# Shaping an antibody against nitrogen regulatory protein P-II

The target is nitrogen regulatory protein P-II from the Terrabacteria group, one of a family of signalling proteins that regulate nitrogen metabolism.

Target sequence: MELKNAKLVVIITEAAIESNIISLIKSMGIKGYTIYHGVTGEGDRGVRFGSGGLGGFGENVRIETVISSEEKAEKVMREVCEQYLNNYAGIVYATDVRVIRIEKFSKK

Starting antibody Fv: VH: EVQLQESGTELVKPGASVKISCKASGYTFTKHSMHWVKQRPEQGLEWIGYISPYVDFSKYNEKFKVKATLTADQSSSTAYMQLNSLTSEDSAVYFCKRLLNKEDGMDYWGQGTTLTVSS VL: DIELTQSPSSLSASLGGKVTITCKASQDLLRLLGWYQHKPGKGPRLLIHYISNLAPGIPSRFRGSGSGRDYSFSISNLEGGDIATYYCLQELQGWTFGGGTKLEIK

Structure prediction before any mutation:
């Protein structure tokens, strides 16, 4: 067993677009993700109603995926932001992690 | 000022392929997705798909997934759409369109490329 | 796929009058519904985005409203320059255009 460097990509956004985010990242080849429901928080978009909606869109979701390629992690983050986060409240960020690499997890 | 300049009118025969270009200027080409739209007088507007030039990722309307191939050249700030195995159903005006976003607020379309497929 | 049913397919109205066009979606569009004007020989022109927000340079006689699956678009004080085909567009999951509404002014 060996530890491998990877990126944990985190998407926190409105629960209403969960399925749209999942559909997008799956179309980019992401196969594994974890979704946390019941997530709450406040940020610029959640407090400011620039998209015409009332404040408190209710629940947020947190979507996590571990991506071994830094290039692919950046592509996923940029595409999610481009397609959805201009219109919906949320953030995308990544952190460095180490993972014990499982063969099915490393496939492109 | 933002401009999307498409390639000119095309007259082609059935079974051929064509590659339509959309040259962007006045903005950072890689920061915005480029969409393609088909317009036929009696059928209205249809979405073909988009390309994200920086990411080199394309997404298609399933109806066009085999017909169309979207590419981009960052160095020339140009998006391309190739249409294959042309038939009379492909005769249309094709528009490129930059993705509208909240920060810009501005809507930008190419002038349209008229494609005529006839024998 | 998200379907949009736009009604009516054509309209005839008088100068200075008002028309209303509707667009019904197969699912909630979560604010991502716009309205476009299309004239022959020209590219489509955005009138309204986010259901009710006027695009830059569009006069307030154009209005949009709606929520969920049901959306309306109206033009007041009709001018000859409003002769066009109008489309709704959803951008939530891919893009879908409505079938269009041809507006004639008599």
């Amino acid at each position: 067993m060996e530890l491998k460097n990877a990126k944990l990509v985190v998407i926190i956004t409105e629960a209403a677009i969960e399925s749209n985010i999942i559909s997008l990242i799956k179309s980019m080849g992401i196969k594994g993700y974890t979704i946390y429901h019941g997530v709450t928080g406040e940020g610029d978009r959640g407090v400011r109603f620039g998209s015409g909606g009332l404040g408190g869109f209710g629940e947020n979701v947190r979507i996590e995926t571990v991506i071994s390629s830094e290039e692919k992690a950046e592509k996923v983050m940029r595409e999610v932001c481009e397609q959805y986060l201009n219109n919906y409240a949320g953030i995308v960020y990544a952190t460095d992690v180490r993972v014990i690499r499982i063969e099915k997890f490393s496939k492109k | 000022e933002v401009q999307l300049q498409e390639s000119g009118t095309e007259l082609v025969k059935p079974g051929a392929s064509v590659k339509i270009s959309c040259k962007a200027s006045g903005y950072t080409f890689t920061k915005h997705s480029m969409h393609w739209v088909k317009q036929r007088p009696e059928q209205g507007l249809e979405w073909i798909g988009y390309i994200s030039p920086y990411v080199d990722f394309s997404k298609y309307n399933e109806k066009f997934k085999v017909k169309a191939t979207l590419t981009a050249d960052q160095s020339s700030s140009t998006a391309y759409m190739q249409l294959n195995s042309l038939t009379s159903e492909d005769s249309a005006v094709y528009f490129c369109k930059r993705l509208l976003n909240k920060e810009d607020g501005m809507d930008y379309w190419g002038q349209g490329t008229t494609l005529t497929v006839s024998s | 796929d998200i379907e949009l049913t736009q009604s009516p397919s054509s309209l005839s109205a008088s100068l200075g009058g008002k028309v209303t066009i509707t667009c019904k979606a197969s699912q909630d569009l979560l604010r991502l519904l716009g309205w476009y004007q299309h004239k022959p020989g020209k590219g489509p022109r955005l009138l309204i985005h986010y259901i009710s927000n006027l695009a830059p340079g569009i006069p307030s006689r154009f209005r949009g409203s709606g929520s969920g699956r049901d959306y309306s678009f109206s033009i007041s004080n009709l001018e000859g320059g409003d002769i066009a085909t109008y489309y709704c567009l959803q951008e939530l999951q891919g893009w879908t255009f409505g079938g269009g509404t041809k507006l004639e002014i008599k």

The site follows a helical stretch bearing acidic E74, E79 and E82, continues through Q83 and N87 to Y88, and includes a second helix around N20 and M28. Antibody residues are marked HC (heavy chain) or LC (light chain), and unmarked residues are the target's. Numbering is sequential along each chain. All structures and binding effects here are computed, not measured.

## The HC loops and the helix around E82

Candidate 1 makes the swaps HC L100→F + HC N101→R in CDR-H3, where neither original residue holds a steady target contact. Its predicted affinity exceeds that of the starting design, and it becomes the running best. HC R101 forms a salt bridge with E82 and rests against N86, while HC F100 finds no lasting partner. The charge pair is the likelier cause, though the swaps are not tested separately.

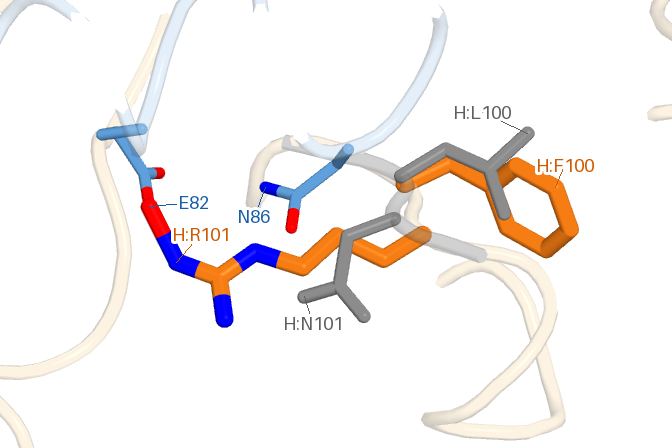
HC L100→F + HC N101→R near E82 and N86, with old side chains gray, new ones orange and target residues blue. In every panel, a dashed line is a polar contact in that particular model; the discussion ignores those that don't recur across predictions.

Candidate 2 tries HC F57→I + LC L92→P. HC F57 lies against S27, M28 and E79, while LC L92 touches N20 and Y88 and makes a backbone hydrogen bond to Y84. For this binder, modelled association is strongly disfavored relative to the running best. The pose shifts: HC I57 loses S27, LC P92 loses the Y84 bond, and LC L30 lets go of Y88. Both proline's constrained backbone and the missing aromatic ring may contribute.

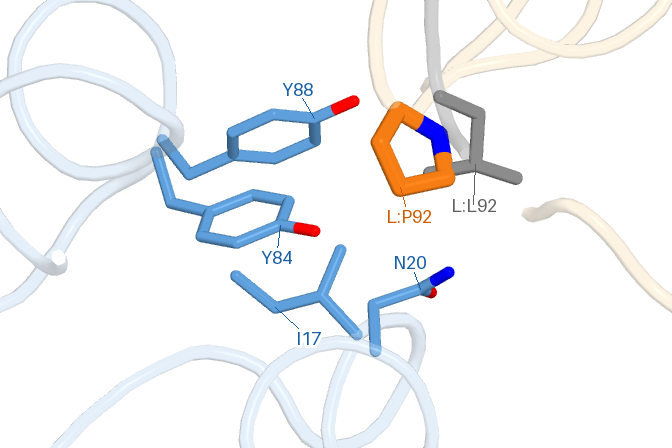
LC L92→P beside I17, N20, Y84 and Y88.

Candidate 3 is HC K59→T + HC R101→T, replacing a lysine that grazes S23 and the arginine paired with E82. Note that these swaps are expected to weaken the complex greatly. HC T59 has no steady contact, and HC T101 only brushes N86. Threonine is short and uncharged, so the lost salt bridge probably explains much of the drop.

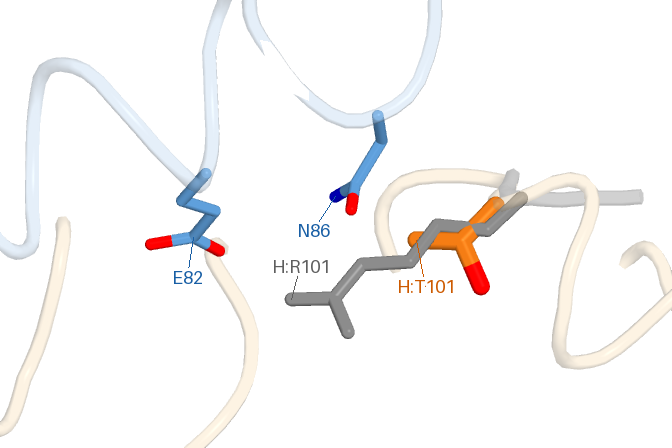
HC R101→T beside E82 and N86.

## Where both chains meet Q83 and N87

Candidate 4 combines HC E103→F + LC Y50→L. HC E103 skims N86, and LC Y50 hydrogen-bonds to the backbone of N87. Applied to the running best, the pair is predicted to disfavor binding. HC F103 settles on nothing, while LC L50 touches N87 without bonding to it. Losing the tyrosine hydroxyl may matter, as may a broken bond between LC Q93 and N20.

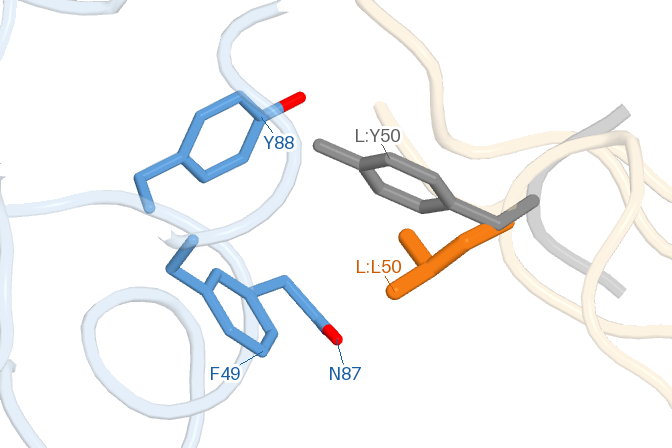
LC Y50→L near F49, N87 and Y88.

Candidate 5 changes only HC L99→K, where leucine leans on E82. Think of this swap as a predicted upgrade to binding, and it is carried forward. HC K99 lies against both E82 and Q83, although LC Y50 loses its bond to the N87 backbone. No new salt bridge appears, but a longer, positive side chain plausibly suits this acidic surface.

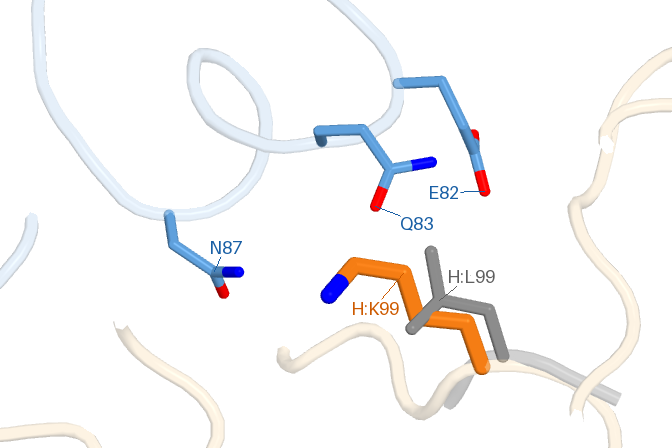
HC L99→K near E82, Q83 and N87.

Candidate 6 makes HC K99→N + LC L32→V, replacing that lysine against E82 and Q83 and a leucine spanning N87 and Y88. The computed affinity trails far behind that of the running best. HC N99 hydrogen-bonds to E82, but HC S33 loses a bond to it, and LC V32 no longer reaches N87. Shortening both side chains probably loosens the fit.

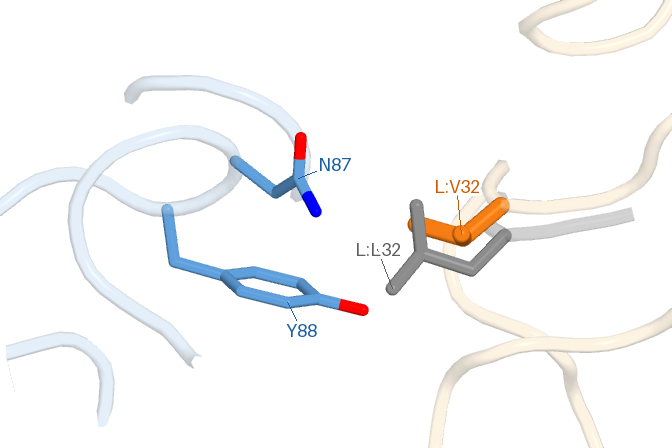
LC L32→V beside N87 and Y88.

Candidate 7 pairs LC L32→D + LC Y50→W. The leucine contacts N87 and Y88, and the tyrosine touches and hydrogen-bonds to N87. Predicted association is on par with the running best, which stays in place. LC D32 scarcely reaches Y88, but LC W50 covers both N87 and Y88, so the larger ring may make up for the leucine.

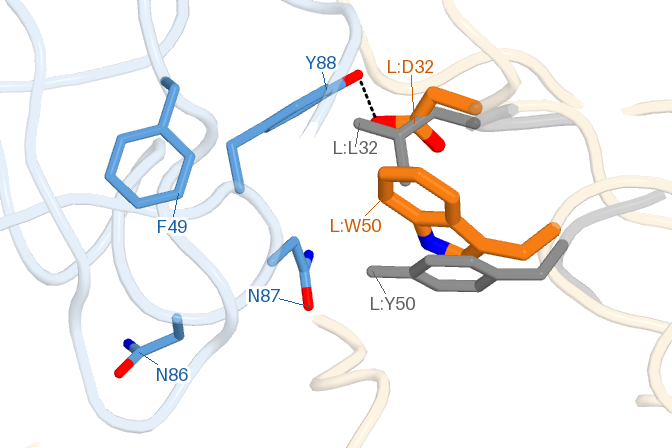
LC L32→D + LC Y50→W near F49, N86, N87 and Y88.

## CDR-H2 at E79

Candidate 8 is HC S52→I, at a serine that hydrogen-bonds to E79. This swap alone is expected to weaken the complex severely. No reliable pose emerges, so its contacts cannot be read. A branched hydrocarbon cannot replace the hydroxyl's bond, and it may also crowd the carboxylate.

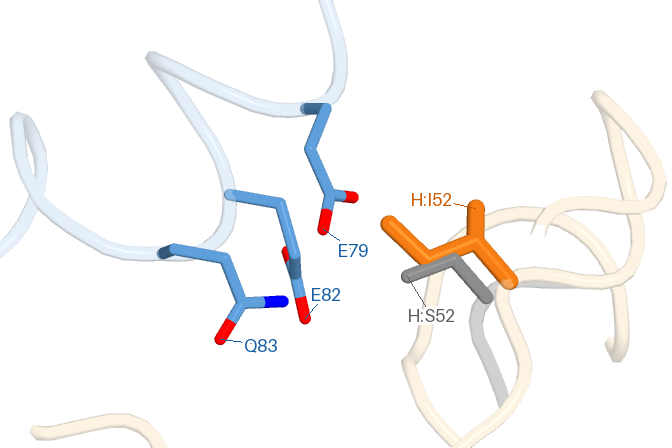
HC S52→I near E79, E82 and Q83.

## The loops around N87 and Y88

Candidate 9 introduces HC K102→R + LC L30→V. HC K102 grazes N87, while LC L30 touches A16 and Y88 and makes a backbone hydrogen bond to Y88. Applied together, the swaps favor modelled binding, and both join the running best. HC R102 settles against N87 with a backbone hydrogen bond, and LC V30 adds I17 to the existing contacts. LC L29 and LC Y50 gain bonds to Y88 and N87, respectively. The region seems to seat more closely, though neither swap can be credited alone.

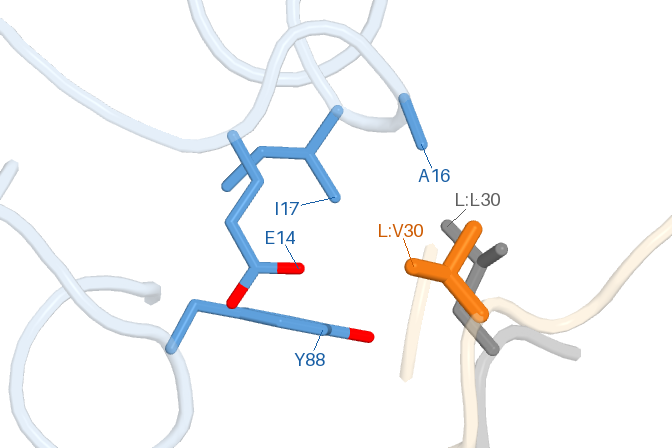
LC L30→V near E14, A16, I17 and Y88.

Candidate 10 tries HC R102→Y + LC L92→S. The arginine holds N87, and the leucine touches N20 and Y88 while making its backbone bond to Y84. Think of the pair as a predicted downgrade. HC Y102 preserves the N87 contacts, while LC S92 trades packing for hydrogen bonds to N20 and Y88. LC L29 and LC Q93 lose their hydrogen bonds, suggesting that the light chain's fit is disturbed.

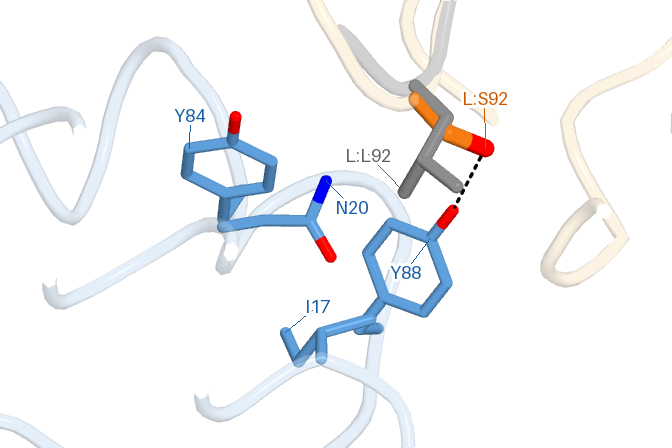
LC L92→S among I17, N20, Y84 and Y88.

Candidate 11 makes LC L92→V alone, at the same leucine against N20 and Y88. Its predicted affinity roughly equals that of the running best, so leucine stays. Valine gives up that packing but keeps the backbone bond to Y84, which suggests that the packing is dispensable.

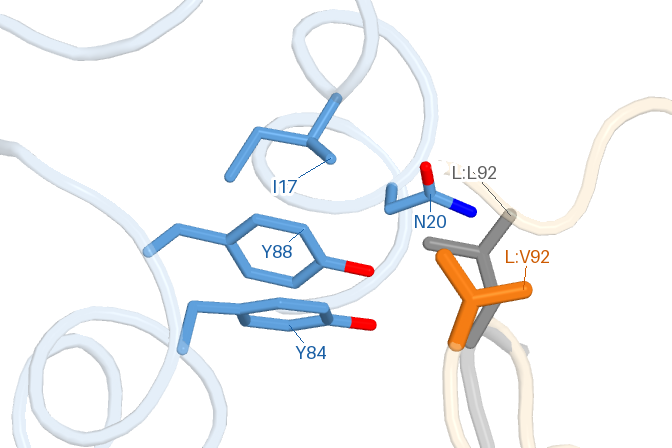
LC L92→V among I17, N20, Y84 and Y88.

## CDR-H3 and its neighbors along the helix

Candidate 12 combines HC V55→T + HC K99→R. The valine rests on K75, and the lysine on E82 and Q83. Modelled association is about level with the running best, and neither swap is kept. HC T55 adds a hydrogen bond to E79 and HC R99 bonds to Q83, but HC S33 loses Q83 and HC R102 loses N87. Gains and losses appear to cancel.

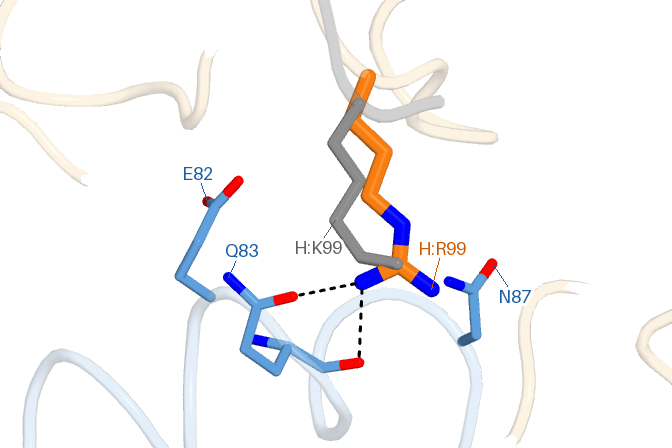
HC K99→R beside E82, Q83 and N87.

Candidate 13 is HC R102→L, replacing the arginine against N87. Note that the complex is expected to be about as stable as before, so arginine remains. Leucine keeps the N87 contact and backbone bond and also touches F49. Positive charge therefore seems unnecessary here.

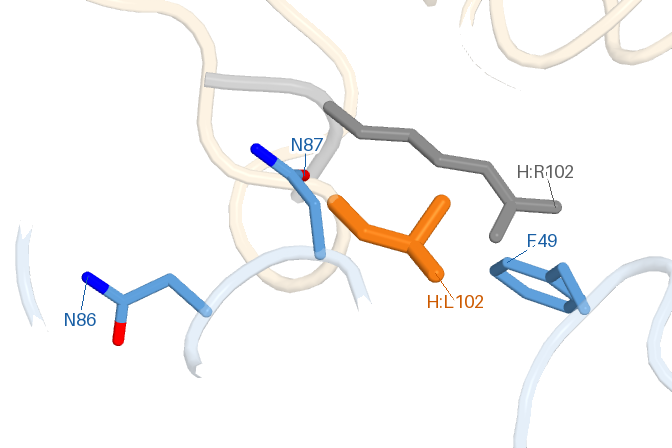
HC R102→L near F49, N86 and N87.

## The E79 surface and the LC rim

Candidate 14 makes HC S33→R + HC E103→L. The serine hydrogen-bonds to E82 and Q83, and the glutamate just brushes N86. Applied to the running best, these swaps disfavor computed binding. HC R33 gains a salt bridge to E79, but HC Y50 and HC K99 lose their packing against Q83, and HC L103 has no steady partner. Arginine's bulk may displace neighbors worth more than the added charge pair.

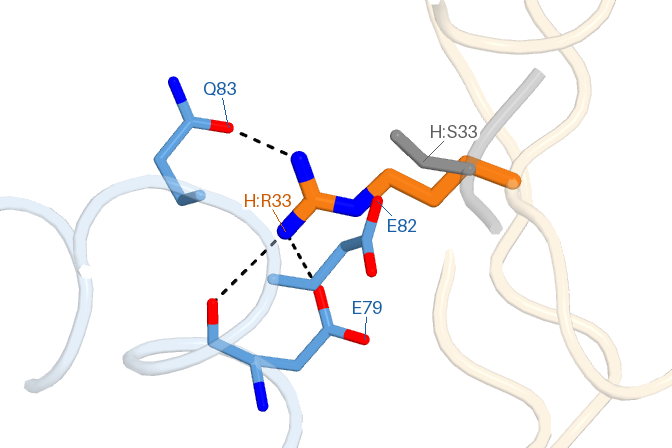
HC S33→R beside E79, E82 and Q83.

Candidate 15 pairs HC Y50→L + LC V30→I. The tyrosine bonds to E79 and lies against Q83, while the valine contacts A16, I17 and Y88. Think of this as a large downgrade in predicted binding. LC I30 retains valine's contacts, whereas HC L50 loses E79 and hardly reaches Q83. The missing tyrosine is the likelier cause, although LC L29 and LC Q93 also lose bonds.

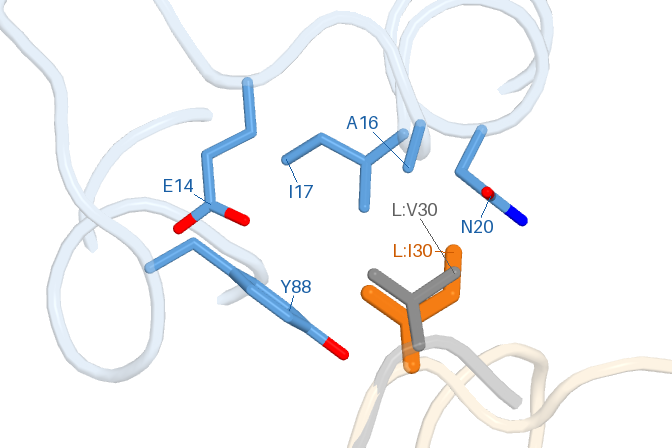
LC V30→I near E14, A16, I17, N20 and Y88.

Candidate 16 tries HC Y50→K + LC L92→V, replacing the tyrosine at E79 and Q83 and the leucine at N20 and Y88. Its predicted affinity trails that of the running best. HC K50 forms a salt bridge with E79 and bonds to Q83, while HC S33 loses its own Q83 bond. Since LC L92→V alone is about neutral, lysine probably bears the cost, perhaps because it cannot reproduce the ring's packing.

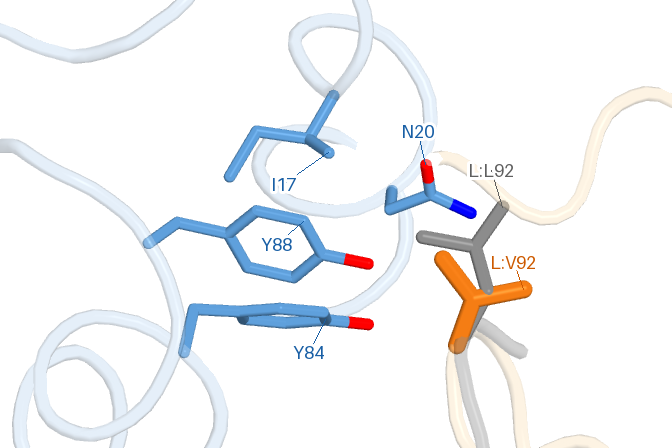
LC L92→V beside I17, N20, Y84 and Y88.

Candidate 17 is HC F57→Y + LC L29→K. The phenylalanine covers S27, M28 and E79, and the leucine makes a backbone hydrogen bond to Y88. For this binder, predicted association is disfavored relative to the running best. HC Y57 adds contact with L24 and a bond to S27. LC K29 touches A16 but loses Y88, and LC V30 loses A16, I17 and its Y88 bond. Disruption of CDR-L1 likely outweighs anything the tyrosine adds.

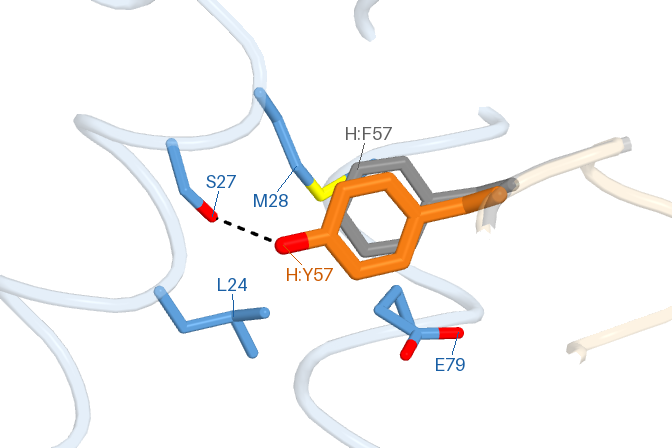
HC F57→Y beside L24, S27, M28 and E79.

## The whole interface

The overall best is candidate 9, predicted to bind far better than the starting design. It carries HC L99→K + HC L100→F + HC N101→R + HC K102→R + LC L30→V.

Final antibody Fv: VH: EVQLQESGTELVKPGASVKISCKASGYTFTKHSMHWVKQRPEQGLEWIGYISPYVDFSKYNEKFKVKATLTADQSSSTAYMQLNSLTSEDSAVYFCKRKFRREDGMDYWGQGTTLTVSS VL: DIELTQSPSSLSASLGGKVTITCKASQDLVRLLGWYQHKPGKGPRLLIHYISNLAPGIPSRFRGSGSGRDYSFSISNLEGGDIATYYCLQELQGWTFGGGTKLEIK

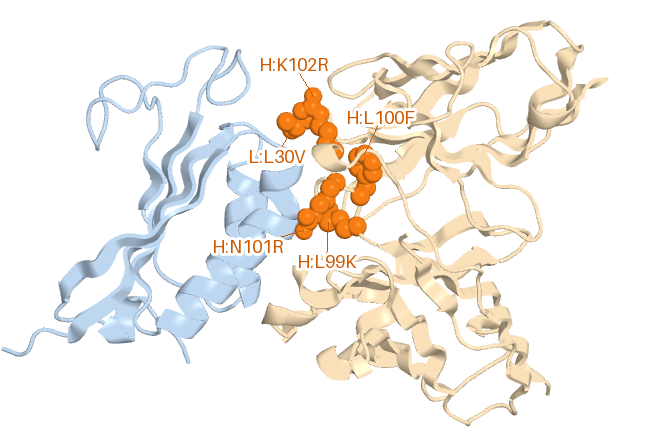
The final complex, with the target pale blue, the binder pale orange and side chains that differ from the start as orange spheres.

Along the acidic helix, the predictions favor long, positive side chains at HC 99 and HC 101, near E82. They also favor keeping small hydrogen-bonding serines at HC 33 and HC 52, tyrosine at HC 50 against E79 and Q83, and probably an aromatic ring at HC 57 over M28.

Around N87 and Y88, they favor preserving the backbone hydrogen bonds at HC 102, LC 29, LC 30 and LC 92, supported by hydrophobic side chains at LC 30 and LC 32 and an aromatic one at LC 50. There is some latitude, since HC 102 accepts leucine and LC 92 accepts valine.

The predictions argue against isoleucine at HC 52. Paired swaps also caution against bulk at HC 33, short side chains at HC 99 or HC 101, proline at LC 92 and lysine at LC 29. A new salt bridge appears to help only when the surrounding contacts survive.